# Editing a minibinder against an actinomycete flavin reductase family protein

The target, a flavin reductase family protein from Actinomycetes, poses a problem of mixed chemistry. The site spans strands, loops and a short stretch of helix, where small and polar residues lie among prolines and a tryptophan. A binder must cover the nonpolar patches without leaving the neighbouring polar groups unsatisfied. All structures and effects on binding described here come from computational prediction, not from laboratory measurement.

Target sequence: MRGGLRPPESAHFRNVVGRYPTGVAIVTAATSEGPAGMAVNSFTSASLDPPLIIFCPAHSSTTWPVMQSSGIVAVNILAVEQEALGRQFAATGGDRFDGVRWSPGVNGAPLLAGASAWIEAHVVAEHPAGDHTVVIAMVDHLGADEGRDEPLIFHRGAFTGRRSATRNTIDGRAK

Starting binder, 73 residues: RRVWFEFTPEERREYQDLARKLQEHRPPIRRAHSSHGHHHSRRRVRAGQAEARAELREFLRRVRERYRRRRRQ

Backbone model:
Amino acid sequence: MRGGLRPPESAHFRNVVGRYPTGVAIVTAATSEGPAGMAVNSFTSASLDPPLIIFCPAHSSTTWPVMQSSGIVAVNILAVEQEALGRQFAATGGDRFDGVRWSPGVNGAPLLAGASAWIEAHVVAEHPAGDHTVVIAMVDHLGADEGRDEPLIFHRGAFTGRRSATRNTIDGRAK
Amino acid sequence: RRVWFEFTPEERREYQDLARKLQEHRPPIRRAHSSHGHHHSRRRVRAGQAEARAELREFLRRVRERYRRRRRQ
Repeated sequence: MRGGLRPPESAHFRNVVGRYPTGVAIVTAATSEGPAGMAVNSFTSASLDPPLIIFCPAHSSTTWPVMQSSGIVAVNILAVEQEALGRQFAATGGDRFDGVRWSPGVNGAPLLAGASAWIEAHVVAEHPAGDHTVVIAMVDHLGADEGRDEPLIFHRGAFTGRRSATRNTIDGRAK
Repeated sequence: RRVWFEFTPEERREYQDLARKLQEHRPPIRRAHSSHGHHHSRRRVRAGQAEARAELREFLRRVRERYRRRRRQ
């Protein structure tokens, strides 16, 4: 085993963990300061019954504390065309909703136009986890835009918009 | 069927007010060591949520009316 396993200094940790590709999601909420949102790459499903999802905001986030008080969120799973939107919600400062088209969902949280899928949820638990919080939320409603099934990907610290080079000949069936 | 909006600053302030009402009637967050679920509390939360959602629907009706007058997507 060339190089072997090494202790997790910060750059090494980030380099190794970043080899796992993720989607890009924007978590949004209706807040006392208006619409709010933040980009995450830590979104995952956790349970089918009950239907639970997870995401992990950083303690350094100035946005999550405002969103947290509502307890009601939407998760907007970005499509490949939405790299600019992902960057906008990951940036510090400015108005993250400038030029953004959205509509409140059933629970009032902003649903972002052009997303591949939307999940409306309410927070049921939060657990400290080092410099992040593990947020567990129960899904109330969800849907997808079948016309936008190519996801925005985050891999090795970069956004990518292309499907992996793969064989597209598995029996030729869609869906 | 879904209409997507770029909200005016005034509409965003109205949404902000609705957000406060949604927060006032939010179900309690469950933590690992807490269980809060009185029968009366659940009824008040449901009633408050229904009222807040009704106000949100009326707000969206007004926003849709503005978009209809402008005829822009």

Each candidate is made from the best design so far, called the reference, and compared with it. Edits always refer to the binder.

## Helices 1 and 3 and the neighbouring loops

Introducing R53I gives a large decline in predicted binding. Binder R53, in helix 3, only grazes target V106, and the candidate has no reliable pose. So slight a contact does not explain the loss, and the starting design remains the reference.

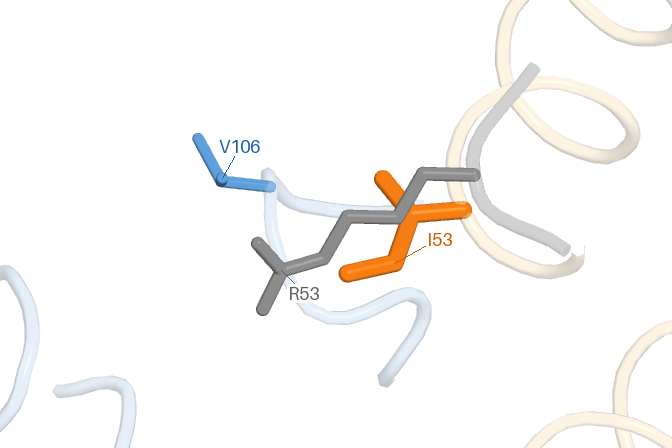
R53I near target V106, with the variant laid onto the earlier pose; in all close-ups the old side chain is gray, the new one orange and target residues blue. Only one of the repeated predictions is pictured each time, with dashes for its possible hydrogen bonds; some don't hold up in repeat predictions, and the text doesn't count them.

The Y15W variant is predicted to engage the target far less strongly than the reference. Binder Y15, in helix 1, lies against target A30, G34, P35, W102, P104 and P110 and hydrogen-bonds to the backbone of target G108. With tryptophan, the complex cannot be placed confidently. The larger ring lacks the hydroxyl and probably fits this niche poorly.

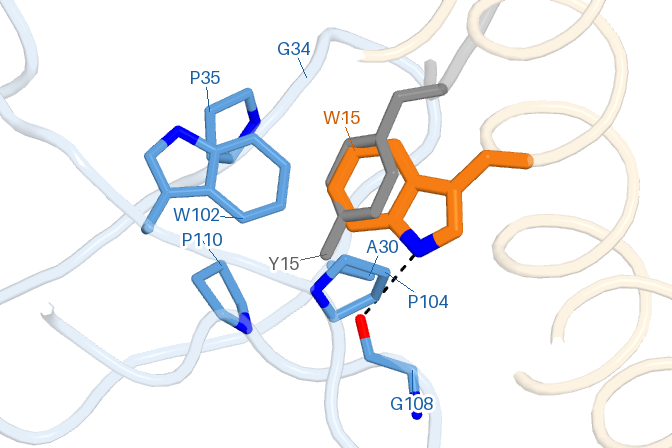
Y15W among target A30, G34, P35, W102, P104, G108 and P110.

Edited by R20L/R31Y, the binder is expected to bind less strongly. Binder R20 in helix 1 rests on target S32, while binder R31 in the following loop has no consistent partner. The candidate lacks a dependable pose, and the effects of the two lost arginines cannot be separated.

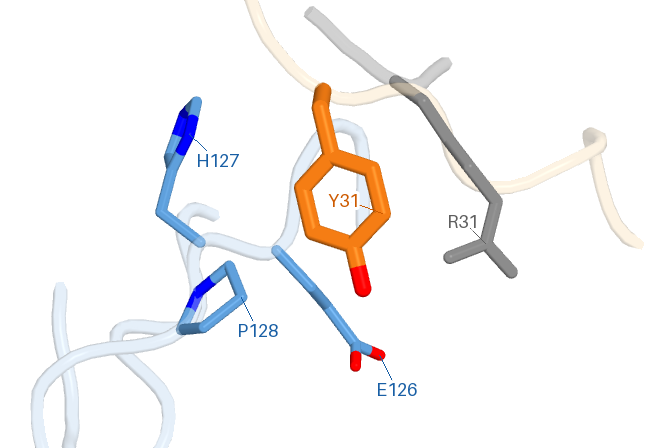
R31Y near target E126, H127 and P128.

With R12Q, predicted binding falls sharply. Binder R12, in helix 1, forms a salt bridge with target D95, which neutral glutamine cannot reproduce. No credible pose remains, suggesting that the starting design depends on this charge pair.

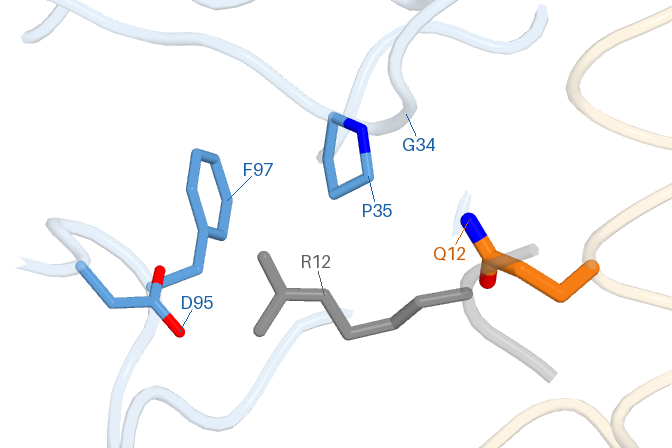
R12Q near target G34, P35, D95 and F97.

The E6Q/R12Y/R26H variant is also modelled as binding far less strongly. In the reference, binder loop residue E6 touches target G99, and binder loop residue R26 contacts target G71 and hydrogen-bonds to the backbone of target S69 and S70. The candidate's placement is uncertain. Losing the charge of binder R12 again may be sufficient, so the other edits cannot be judged.

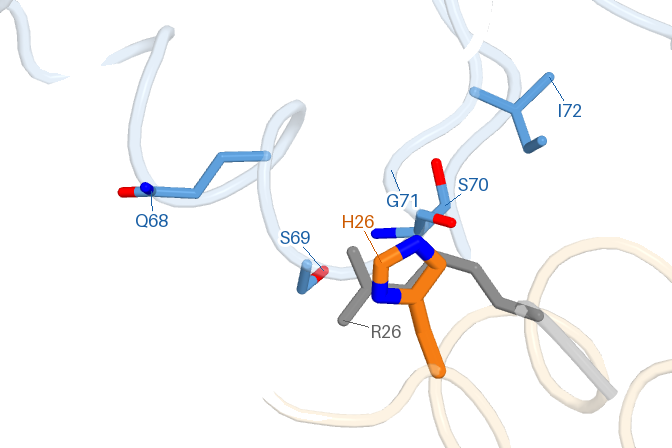
R26H beside target Q68, S69, S70, G71 and I72.

If the binder is edited by V3T/Q16K/L60A, it is predicted to bind more strongly. Binder position 3 gives up a marginal contact with target S103. In helix 1, binder K16 still lies along target S32, E33 and G34 but loses the glutamine's hydrogen bond to the S32 backbone, while binder A60 in helix 3 keeps the contact with target P104.

The pose shifts: binder L22 reaches target S70 and I72, binder I29 reaches target E126, and binder W4 leaves target S103, L111 and L112. Lysine may suit the nearby acidic target E33, but no edit is tested alone. All three enter the new reference.

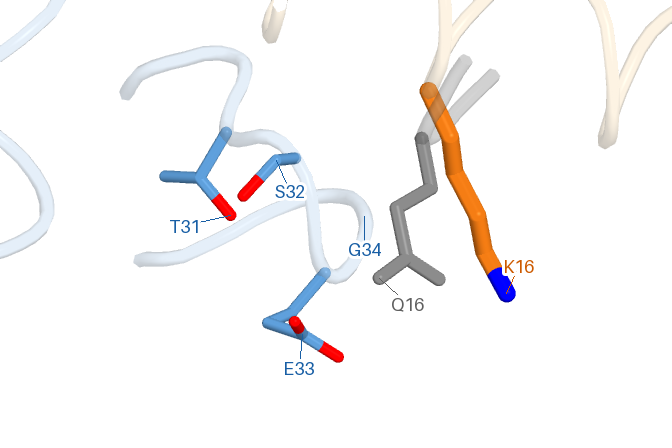
Q16K beside target T31, S32, E33 and G34.

Introducing E10D leaves predicted binding about the same. Neither acid makes a lasting target contact from this helix 1 position, so shortening the side chain plausibly matters little. The reference retains E10.

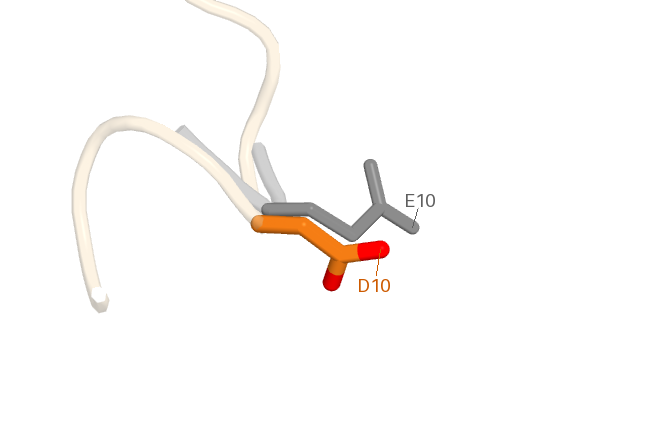
E10D, with no target residue close enough to be drawn.

## Contacts around target S70, I72 and W102

The Q49Y variant is computed to engage the target more strongly. Binder Q49, in helix 3, has no stable partner, whereas tyrosine hydrogen-bonds to the backbone of target S70. Its long, rigid side chain probably holds a hydroxyl where glutamine cannot hold its amide. Binder T3 also gains a hydrogen bond to target D95, and binder R53 a salt bridge with target D140. Y49 is carried forward.

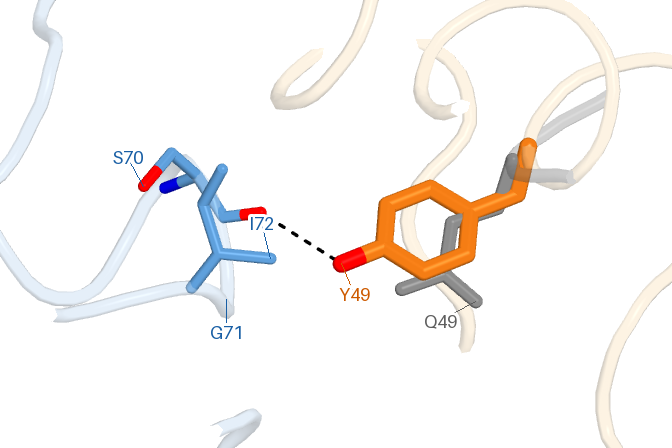
Q49Y beside target S70, G71 and I72.

Edited by Y15L/R57E, the binder is expected to bind far less strongly. Binder L15 touches target A30 and T31 but loses the tyrosine's contacts with target P35 and W102 and its hydrogen bond to G108. Binder position 57, in helix 3, stays on target V106 despite the charge reversal. The pose shifts, and binder T3 loses target D95, F97 and W102. Given the result for Y15W, removing the tyrosine is the likelier cause, although R57E may contribute.

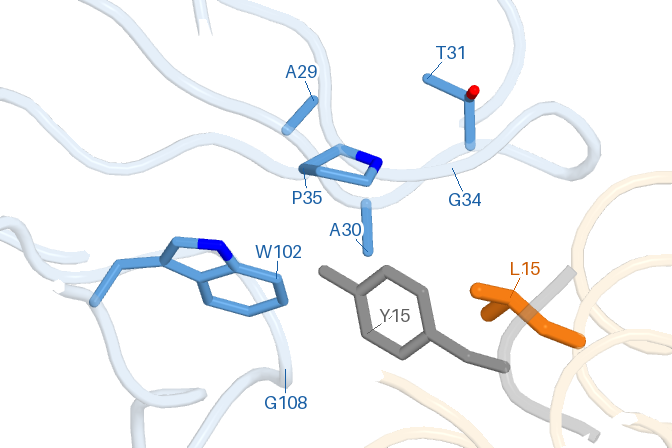
Y15L among target A29, A30, T31, G34, P35, W102 and G108.

R53A produces no appreciable shift in predicted binding. Binder R53 now contacts target H122 and pairs with D140, while alanine merely brushes target I72. New contacts from binder Q23 to target T31, S32 and S70 may compensate. The salt bridge thus appears dispensable, and the earlier loss with R53I may reflect isoleucine's branched shape or the different reference. R53 stays.

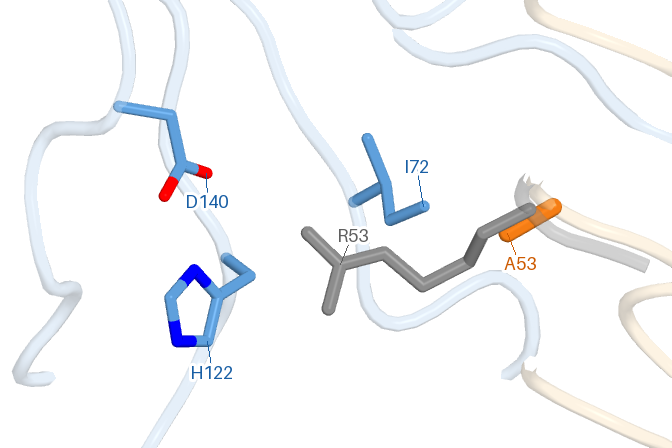
R53A near target I72, H122 and D140.

The Y49T variant is predicted to engage the target less strongly. Binder T49 loses the hydrogen bond to target S70, and binder T3 loses its contacts with target D95, F97 and W102. Threonine has a hydroxyl but seemingly lacks the reach to use it, so the reference keeps tyrosine.

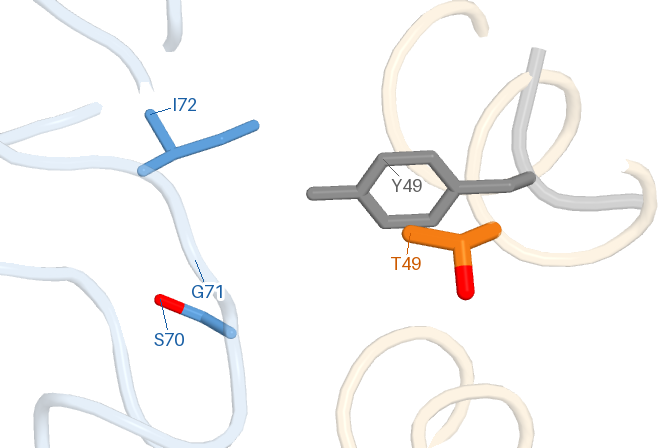
Y49T beside target S70, G71 and I72.

## The target segment around R101 to P104 and the interface margins

With F5Y/A60K, the binder is expected to bind about as strongly as the reference. In a shifted pose, binder position 5 moves from target R101 to S103 and forms a backbone-to-backbone hydrogen bond with target W102. Binder K60 stays on target P104 and adds a hydrogen bond to its backbone. Binder T3 loses target D95, F97 and W102, so gains and losses may cancel. Neither edit is kept.

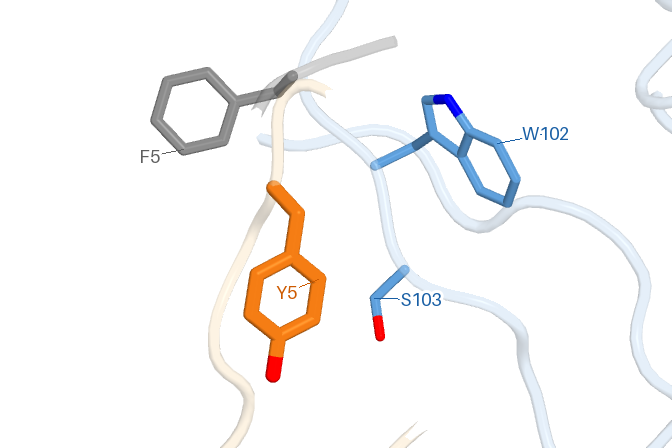
F5Y near target W102 and S103, with the old binder laid onto the new pose.

Introducing A32E leaves predicted binding essentially unchanged. Binder A32, in helix 2, scarcely reaches target H127, and glutamate finds no steady partner. The added charge probably faces solvent, and the edit is not adopted.

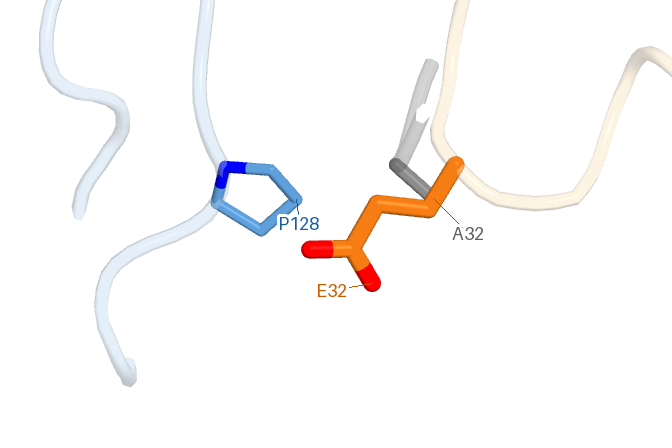
A32E near target P128, with the old binder laid onto the new pose.

The Y67M variant is modelled as engaging the target more strongly. Binder Y67, in helix 3, rests on target S103, whereas methionine only skims S103 and P104. Binder F5 gains target V100, and binder I29 gains target V123. The local contacts do not explain the improvement, though a slimmer, flexible side chain may let the binder settle better. M67 joins the reference.

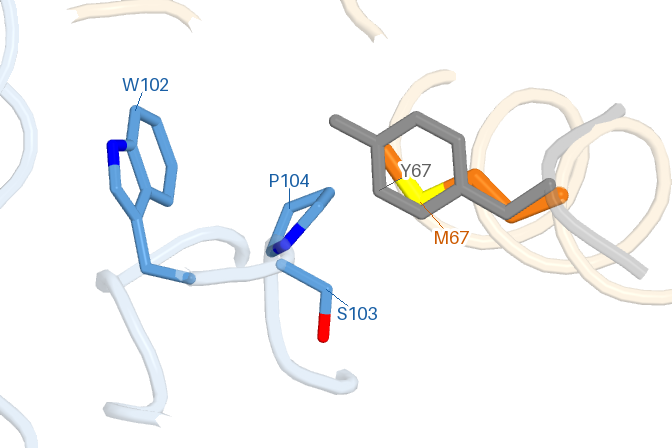
Y67M near target W102, S103 and P104.

Edited by Q23A, the binder is predicted to bind about as strongly. Both residues touch target S69 from helix 1, suggesting that the amide adds little. Binder T3 loses target P35 and binder I29 loses target V123, without evident cost. The reference is unchanged.

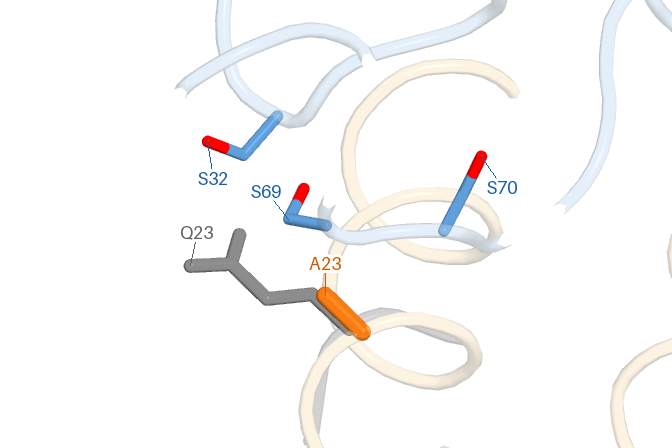
Q23A near target S32, S69 and S70.

R2M/Y15V/I29R brings a steep decline in predicted binding. In the reference, the backbone of binder R2 bonds to target D98 and G99, binder Y15 holds target A30, W102 and G108, and binder loop residue I29 lies on target V123, V124 and A125. The candidate has no trustworthy pose. Valine supplies neither ring nor hydroxyl, and arginine may suit the nonpolar patch poorly, but the causes are not separable.

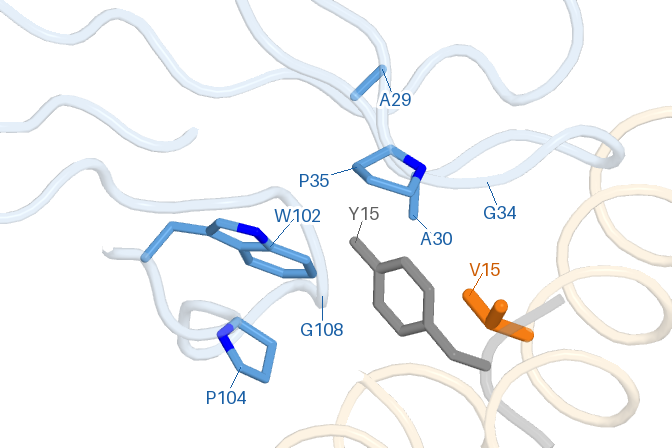
Y15V among target A29, A30, G34, P35, W102, P104 and G108.

The R1S/R2M variant is predicted to engage the target more strongly. Binder R1 only grazes target D95 and D98, whereas S1 lies against target R101 and W102 and hydrogen-bonds to R101 through backbone. Binder M2 exchanges the bonds to target D98 and G99 for backbone pairing with target W102. Binder T3 moves from target P35, D95 and F97 to G99, and binder Y15 regains target G34 and P35.

Removing positive charge may ease the approach to target R101, though neither edit can be credited alone. Both are kept, which also suggests that R2M was not the main liability in the preceding candidate.

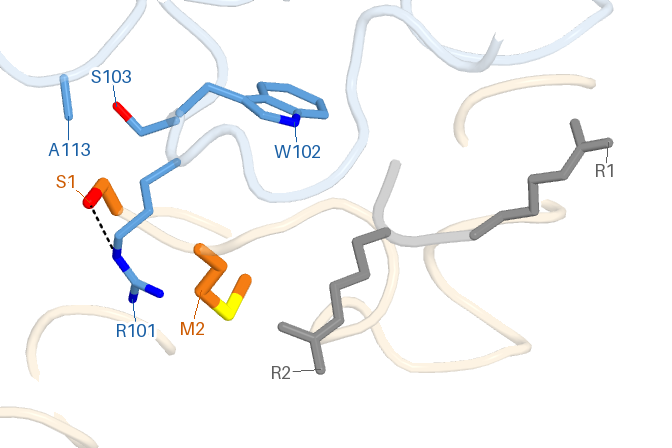
R1S/R2M near target R101, W102, S103 and A113, with the old binder laid onto the new pose.

With L22I, the binder is expected to bind about as strongly. Binder L22, in helix 1, contacts target S70 and I72, while isoleucine retains only S70. Binder R26 gains target S70, binder R53 loses its salt bridge with target D140, and binder L56 leaves target N107. The change in branching appears tolerated, and leucine stays.

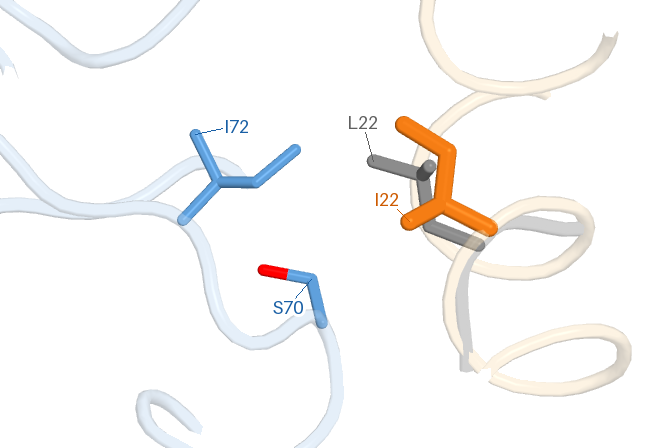
L22I beside target S70 and I72.

## The assembled interface

The best design carries R1S/R2M/V3T/Q16K/Q49Y/L60A/Y67M. It is predicted to bind far more strongly than the starting design, with a confidently modelled interface.

Final binder: SMTWFEFTPEERREYKDLARKLQEHRPPIRRAHSSHGHHHSRRRVRAGYAEARAELREFARRVRERMRRRRRQ

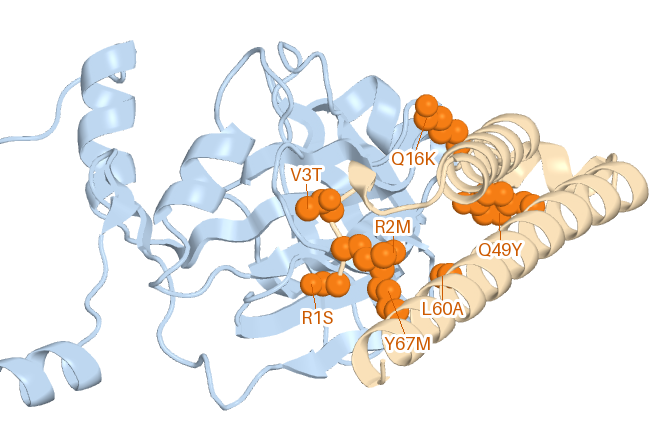
The whole final complex, with the target pale blue, the binder pale orange and side chains that differ from the start as orange spheres.

The predictions favor tyrosine at binder position 15, packed among target A30, G34, P35 and W102 and bonded to the G108 backbone. Every candidate that replaces it, whether with a larger ring or an aliphatic residue, fares far worse. They also favor tyrosine at binder position 49, where it reaches the backbone of target S70 and glutamine and threonine do not.

Around these anchors, the favored binder has uncharged residues at positions 1 and 2 that lie along target R101 and W102, lysine at 16 beside target E33, and flexible methionine at 67 near target S103. Of these, only the methionine is tested alone. Aliphatic side chains at binder positions 22 and 29 cover target I72 and the strand around V124.

The predictions argue against isoleucine at binder position 53 and against removing the charge of binder R12, although both are tested only in the starting design and R12 makes no steady contact in the final one. Binder positions 10, 23 and 32 tolerate the edits tried, and an added hydrogen bond or salt bridge does not by itself ensure stronger predicted binding.